User: The site on this Burkholderiales polyhydroxyalkanoic acid synthase is a greasy, mostly helical patch, rich in flexible methionines and bordered by charged side chains. How can a nanobody cover the nonpolar surface while accommodating those charges?

Target sequence: MSDVKFSQAHTLGLEKARELAKQWAEDSAKKMGLECKHTEGADQDTITFERMGVNGLMTVTGTSFDLDVKLGMMMKAFKPMIESEIAKNLGRIIDKASGKA

Starting nanobody: QVKLQESGGGLVQPGESLTLSCAVSVRISIFKAMGWYRQAPGKQREMVASITRDGDTNYLDSVKGRFTVSRDNTKNTVKLQMNSLKPEDTAIYYCNAAYMTEFRLYDYWGQGTQVTVSS

The two are predicted to dock like this:
Amino acid sequence: MSDVKFSQAHTLGLEKARELAKQWAEDSAKKMGLECKHTEGADQDTITFERMGVNGLMTVTGTSFDLDVKLGMMMKAFKPMIESEIAKNLGRIIDKASGKA
Amino acid sequence: QVKLQESGGGLVQPGESLTLSCAVSVRISIFKAMGWYRQAPGKQREMVASITRDGDTNYLDSVKGRFTVSRDNTKNTVKLQMNSLKPEDTAIYYCNAAYMTEFRLYDYWGQGTQVTVSS
């Protein structure tokens, strides 16, 4: 069961969405001290995020970003802040790439 | 600059008690969450107990009822009272404290203190 679940539709296509997800994952890893692994596929990509107390999975398709994060008990204290930062940063990147500013 | 120092570890017999203490070099009110992790040889580090700035506590199931975490803002310490110790509790115990800004999660670890419960 995930502690944080975020889903965002887009119309970018997989190739463009992959590049944005890669950028977002790199920034998030630096901010949160995460290790990330990006696996590219024909119809979708997955990105895993890991550190002590945090395990996340992003699925990237040509039409969506879907993120599930499991938090250890200590990290649950930060859940509202983590949710806010995910929504703000990923939404901003998608808006910029789709022509919204 | 932030330093965490554990103390109180040692060798005890099954059923005995120990109190671990973590001294912190800054006011602990800045940390939203603090707690204790442990790592036994050949195993991954696991969270044992946590306490938030508001006093909410959480415990690993296997220590619930036996261990108590507490914080003392006046002394800038976090303590772990460990009762009814078992050989399975043998591990290095680490103090951890964390806060988050809009730019970064900051977390800090002590050096660890060995707890050995003889079989």
């Amino acid at each position: 069961m995930s502690d944080v679940k975020f889903s965002q539709a887009h119309t970018l296509g997989l190739e463009k969405a992959r590049e944005l997800a890669k950028q977002w994952a790199e920034d998030s890893a630096k901010k949160m001290g995460l290790e990330c692994k990006h696996t590219e596929g024909a119809d979708q990509d997955t990105i895993t995020f890991e550190r002590m107390g945090v395990n996340g999975l992003m699925t990237v398709t040509g039409t969506s970003f879907d993120l599930d994060v499991k938090l250890g008990m200590m990290m649950k204290a930060f859940k509202p802040m983590i949710e806010s930062e995910i929504a703000k940063n990923l939404g901003r990147i998608i808006d910029k790439a789709s022509g919204k500013a | 600059q932030v330093k965490l120092q554990e103390s109180g570890g040692g060798l005890v017999q099954p059923g005995e008690s120990l109190t671990l203490s973590c001294a912190v070099s800054v006011r602990i009110s800045i940390f939203k969450a603090m707690g204790w992790y442990r790592q036994a040889p050949g195993k991954q580090r696991e969270m044992v107990a946590s306490i938030t700035r508001d006093g909410d506590t959480n415990y690993l199931d296997s220590v619930k009822g036996r261990f108590t975490v507490s914080r003392d803002n006046t002394k800038n310490t976090v303590k772990l009272q460990m009762n009814s110790l078992k050989p399975e509790d043998t591990a290095i115990y680490y103090c951890n404290a964390a806060y988050m800004t809009e730019f970064r999660l900051y977390d800090y670890w002590g050096q660890g203190t060995q707890v050995t419960v003889s079989s």

Advisor: The structures here come from modelling, and every effect on binding is a prediction from scoring them, not a measurement. Residues are numbered sequentially along each chain, with no antibody scheme.

Initially, the nanobody's framework and CDR2 cover target Met52, Met73 and Met74, while CDR1 rests against target Met74, Ala77 and Phe78. CDR3 spans much of the patch and reaches target Lys31 and Arg51.

User: What does M100I do in CDR3?

Advisor: M100I is predicted to diminish binding sharply. Binder Met100 nestles among target Met32, Phe78, Met81 and Ile82, whereas the mutant cannot be placed reliably on the target. Isoleucine is also hydrophobic, but it is shorter and branches near the backbone, so this hollow may need methionine's reach and flexibility. The starting design remains the current lead.

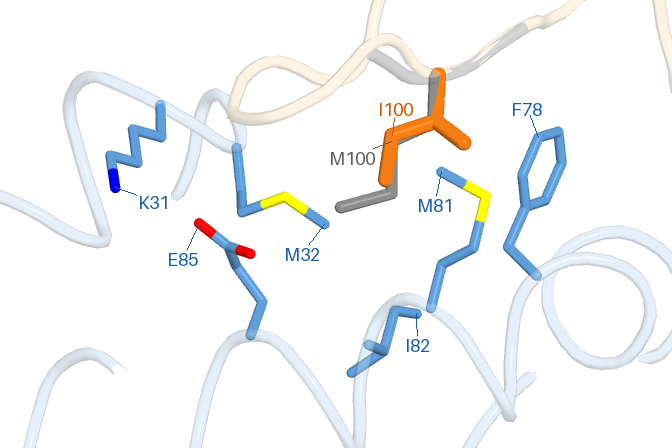
M100I, with the old side chain gray, the new one orange, and target Lys31, Met32, Phe78, Met81, Ile82 and Glu85 blue. Only one of the repeated predictions is pictured each time, with dashes for its possible hydrogen bonds; the text goes by what most predictions agree on, which may be fewer bonds.

User: How about D107E, further along that loop?

Advisor: D107E is predicted to boost binding and is carried into the current lead. Both acids form a salt bridge with target Arg51. Elsewhere, binder Phe103 gains contact with target Ser28, and binder Leu105 loses its packing against target Arg51. Glutamate's extra methylene may let the charges pair with the loop in a more comfortable position.

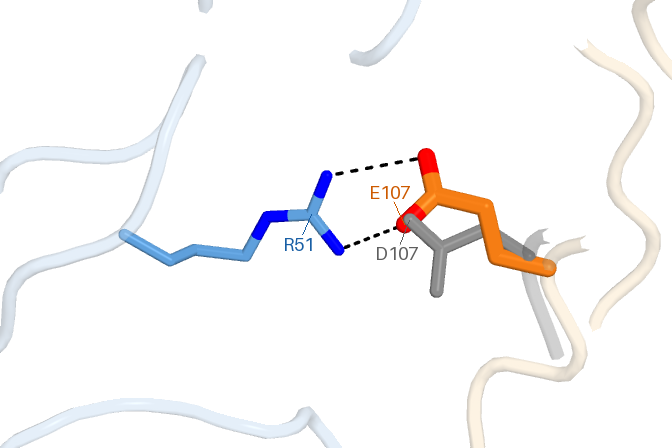
D107E beside target Arg51.

User: What happens with R104Y?

Advisor: By the score, R104Y is far inferior to the current lead. Arginine and tyrosine at this CDR3 position both lie against target Lys31, and binder Phe103 now touches that lysine too. The contacts do not explain the drop, though losing arginine's charge or flexibility could matter.

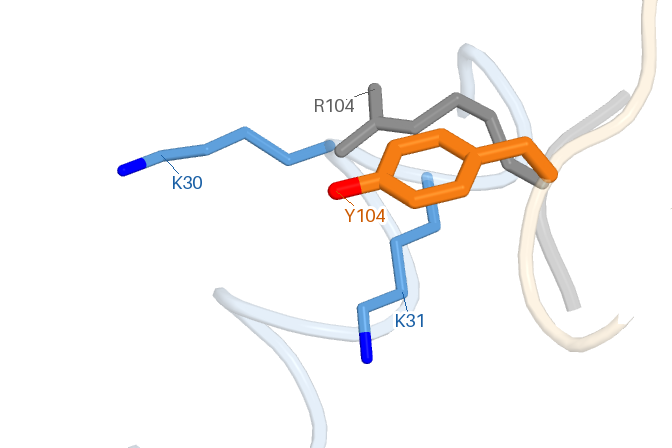
R104Y near target Lys30 and Lys31.

User: And F103M+E107D together?

Advisor: F103M+E107D is predicted to diminish binding, so neither edit stays. In CDR3, Phe103 touches target Ser28, Met32, Ile82 and Glu85, while methionine meets only target Lys31 and Glu85. Binder Asp107 still pairs with target Arg51. Returning to aspartate undoes an earlier gain, so the methionine cannot be assigned the blame.

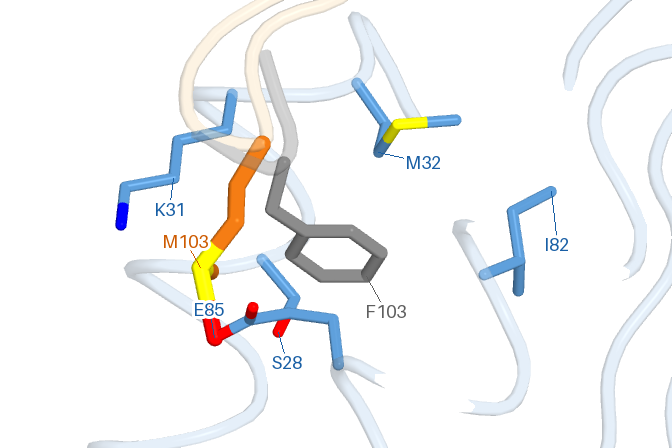
F103M among target Ser28, Lys31, Met32, Ile82 and Glu85.

User: How does A97W fare, at the base of CDR3?

Advisor: A97W is inferior by the score and is dropped. Binder Ala97 only grazes target Met74, and tryptophan finds no consistent contact with the target. The large ring adds no interface and may instead crowd the nanobody's own structure.

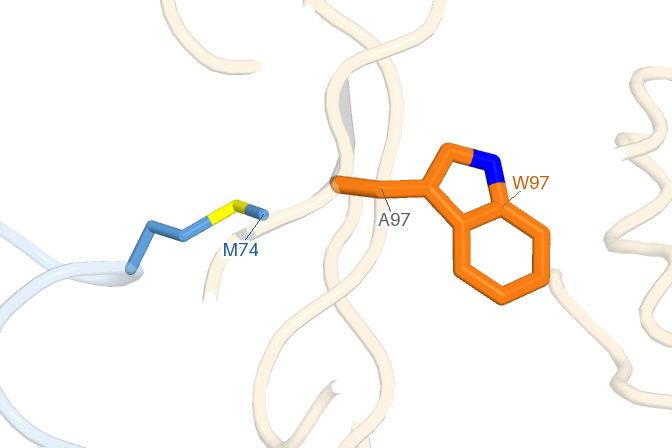
A97W with target Met74.

User: What does R104S do?

Advisor: R104S is predicted to diminish binding greatly. Serine hardly reaches target Lys31, where arginine rests. Binder Phe103 also loses target Ser28, Met32 and Ile82, and binder Glu102 comes close to the like charge of target Glu85. Since tyrosine also does poorly, binder Arg104 may support the loop's shape or charge balance in a way neither neutral residue can. Arginine stays.

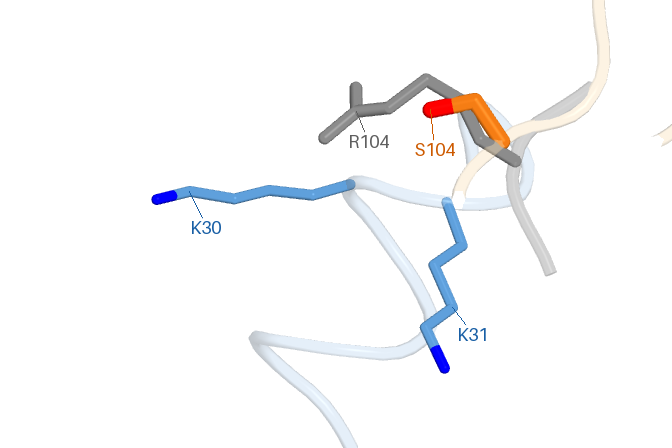
R104S near target Lys30 and Lys31.

User: What about G35P+L105Y, in CDR1 and CDR3?

Advisor: The score rates G35P+L105Y far inferior, and both edits are discarded. Proline presses on target Met74, which glycine only brushes. Tyrosine retains leucine's backbone hydrogen bond to target Lys31 and its packing against target Met32, Met75 and Phe78.

Binder Glu102 gains a salt bridge to target Lys88, but binder Ala33 loses target Met74 and Phe78, and binder Asn96 loses target Met74. Proline may distort the strand beneath this central packing, although the two edits' effects cannot be separated.

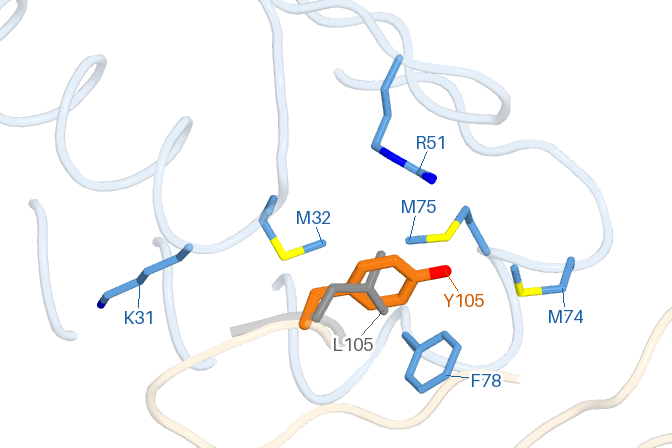
L105Y among target Lys31, Met32, Arg51, Met74, Met75 and Phe78.

User: What comes of E102G+F103A in CDR3?

Advisor: E102G+F103A is superior by the score, and both edits join D107E in the current lead. Binder position 102 trades a faint contact with target Lys31 for one with target Glu85. Binder Ala103 still rests on target Glu85 but gives up phenylalanine's contacts with target Ser28, Met32 and Ile82.

Added packing therefore cannot explain the gain. Removing an acid near target Glu85 may ease repulsion, or smaller residues may relax the loop, but neither edit can be credited alone.

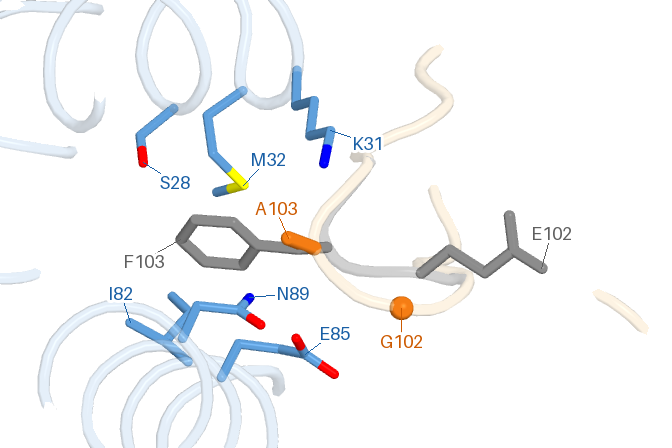
E102G+F103A with target Ser28, Lys31, Met32, Ile82, Glu85 and Asn89.

User: How does N58D compare, over in CDR2?

Advisor: N58D is predicted to leave binding about the same and is not adopted. Either side chain lies against target Met73. Binder Ser50 gains contact with that methionine, while binder Tyr37 loses target Met74. Aspartate's similar shape may be enough for this contact despite its charge.

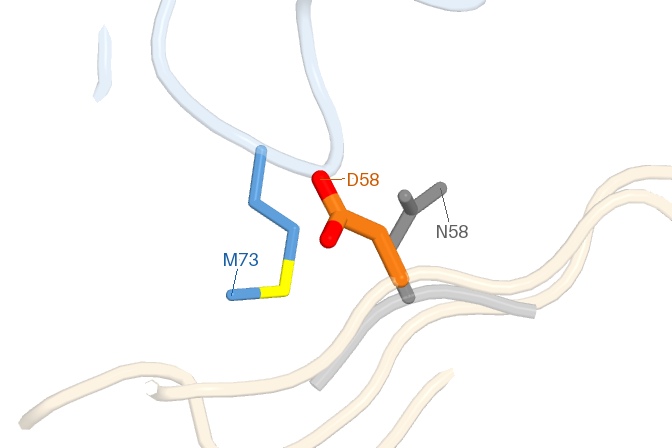
N58D beside target Met73.

User: And A98M in CDR3?

Advisor: A98M scores about level with the current lead, which keeps alanine. Methionine extends alanine's contact with target Phe78 to target Met74 and Met75, but binder Met47 loses its hold on target Met74. The longer side chain may simply redistribute packing over a surface that is already covered.

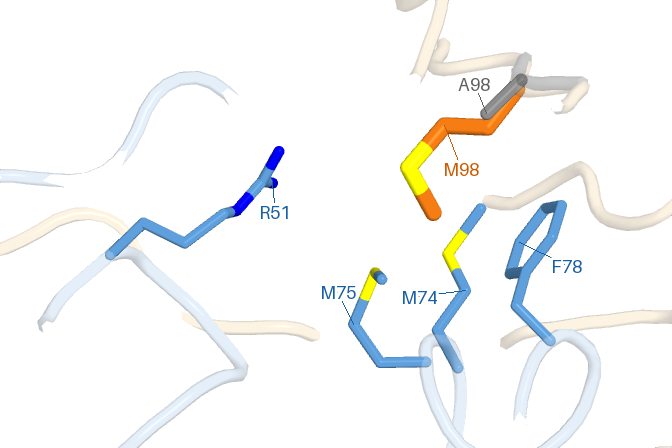
A98M among target Arg51, Met74, Met75 and Phe78.

User: What is the effect of L105F?

Advisor: With L105F, predicted binding is essentially unchanged, so leucine stays. Phenylalanine preserves the backbone hydrogen bond to target Lys31 and the packing against target Met32, Met75 and Phe78, and it also reaches target Arg51. This CDR3 position apparently has room for a ring without profiting from one.

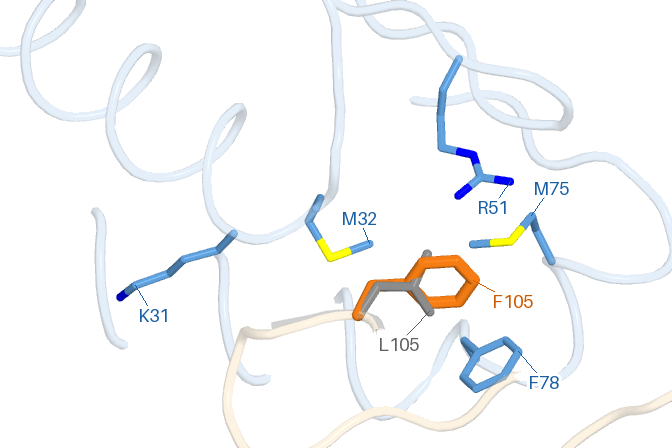
L105F with target Lys31, Met32, Arg51, Met75 and Phe78.

User: What about Y99F?

Advisor: Y99F makes no appreciable difference to the score and is left out. Both rings at this CDR3 position only skim target Phe78, suggesting that tyrosine's hydroxyl contributes little to the interface.

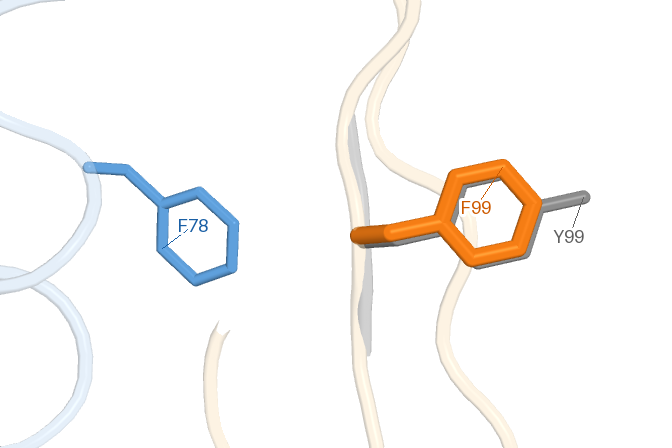
Y99F near target Phe78.

User: How does E107K turn out?

Advisor: E107K is predicted to diminish binding severely. Binder Glu107 forms a salt bridge with target Arg51, whereas the lysine mutant has no dependable bound arrangement. Two positive charges facing each other would plausibly turn attraction into repulsion. The current lead keeps glutamate.

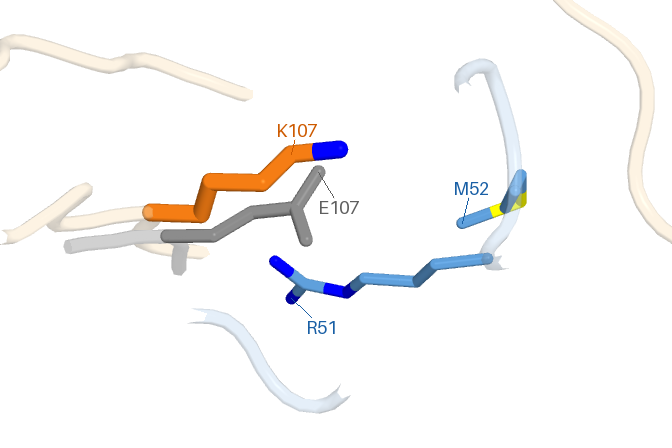
E107K beside target Arg51 and Met52.

User: And Y59E+L105V, in CDR2 and CDR3?

Advisor: Y59E+L105V is far inferior by the score and is set aside. In the current lead, binder Tyr59 scarcely meets target Met73, while binder Leu105 hydrogen-bonds to the backbone of target Lys31 and sits against target Met32, Met75 and Phe78. The mutant's placement is too uncertain to assign contacts. Valine may be too short, or glutamate may unsettle CDR2, and this pair cannot distinguish the two.

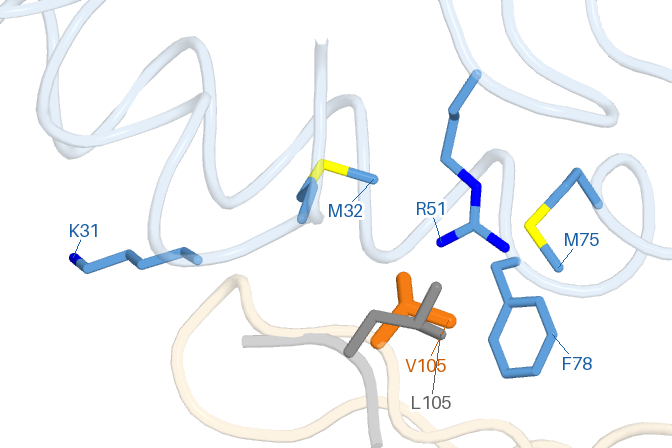
L105V with target Lys31, Met32, Arg51, Met75 and Phe78.

User: What does M34V do in CDR1?

Advisor: M34V leaves predicted binding roughly where it is, and methionine is retained. Both residues make only glancing contact with target Met74. This side chain probably points into the nanobody's core, where valine seems to be tolerated.

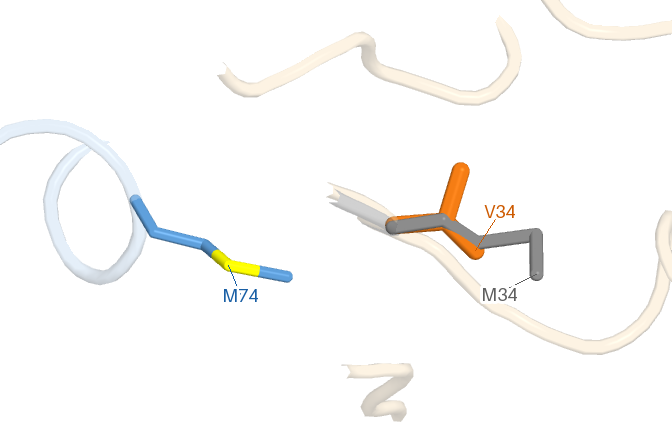
M34V near target Met74.

User: How about A103G?

Advisor: A103G is predicted to boost binding, making this mutant the current lead. Alanine rests against target Glu85, whereas glycine only brushes target Lys31, Met32 and Glu85. These lighter contacts do not account for the improvement. Glycine permits backbone angles that are unfavorable for other residues, which may help CDR3 seat its neighboring side chains.

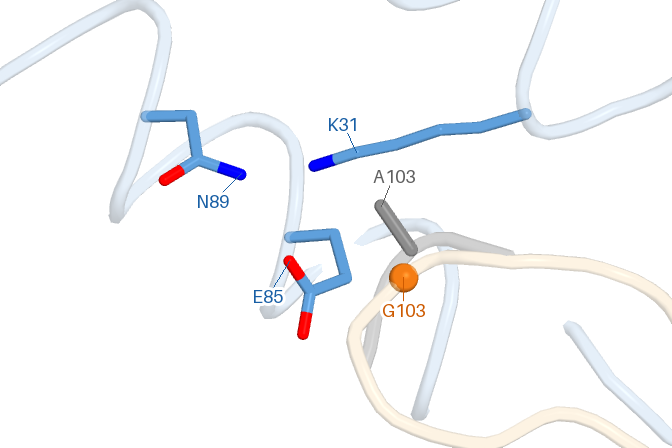
A103G with target Lys31, Glu85 and Asn89.

User: What happens with E107H?

Advisor: E107H comes out far inferior by the score, so glutamate remains. Histidine lies against target Met75 in place of the salt bridge to target Arg51, and binder Met100 loses contact with target Met32. Histidine is mostly uncharged at neutral pH. Together with the lysine result, this suggests that the position needs a negative charge.

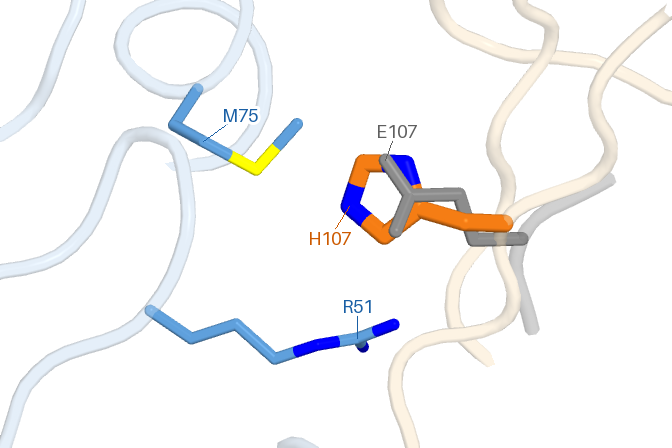
E107H near target Arg51 and Met75.

User: Which design is best overall, and what does this target want from a binder?

Advisor: The best design carries E102G+F103G+D107E relative to the start, and it is far superior to the start by the score, with a confidently modelled interface.

Final nanobody: QVKLQESGGGLVQPGESLTLSCAVSVRISIFKAMGWYRQAPGKQREMVASITRDGDTNYLDSVKGRFTVSRDNTKNTVKLQMNSLKPEDTAIYYCNAAYMTGGRLYEYWGQGTQVTVSS

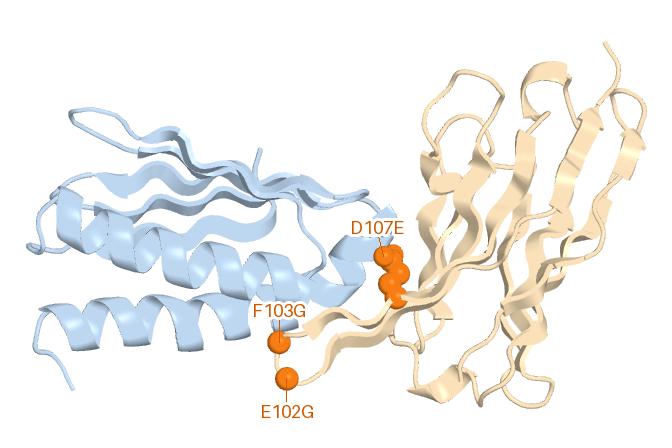
The whole final complex, with the target pale blue, the binder pale orange, and side chains that differ from the start as orange spheres.

The predictions favor broad nonpolar coverage with a charge pair at its edge. In CDR3, that means a flexible Met100 reaching target Met32, Phe78, Met81 and Ile82, and leucine or phenylalanine at binder position 105, packing into the patch while its backbone bonds to target Lys31. Binder position 107 calls for an acid facing target Arg51, preferably glutamate. Binder Arg104, against target Lys31, is strongly preferred to tyrosine or serine. At binder positions 102 and 103, two glycines do best among the combinations tried, despite making little contact.

The rest of the modelled interface carries over from the start. Binder Lys32, Ala33 and Ala98 cover target Phe78. Binder Met47, Ser50, Asn58 and Asn96 gather around target Met73 and Met74, and binder Tyr37, Arg45 and Trp109 meet target Met52.

In the binder, the predictions argue against isoleucine at 100, tryptophan at 97, and lysine or histidine at 107, as well as the pairs G35P+L105Y and Y59E+L105V. Extra bulk at 98 or 105 brings no predicted benefit. They favor preserving the hydrophobic anchors and the salt bridge, with small, flexible residues at 102 and 103 between them.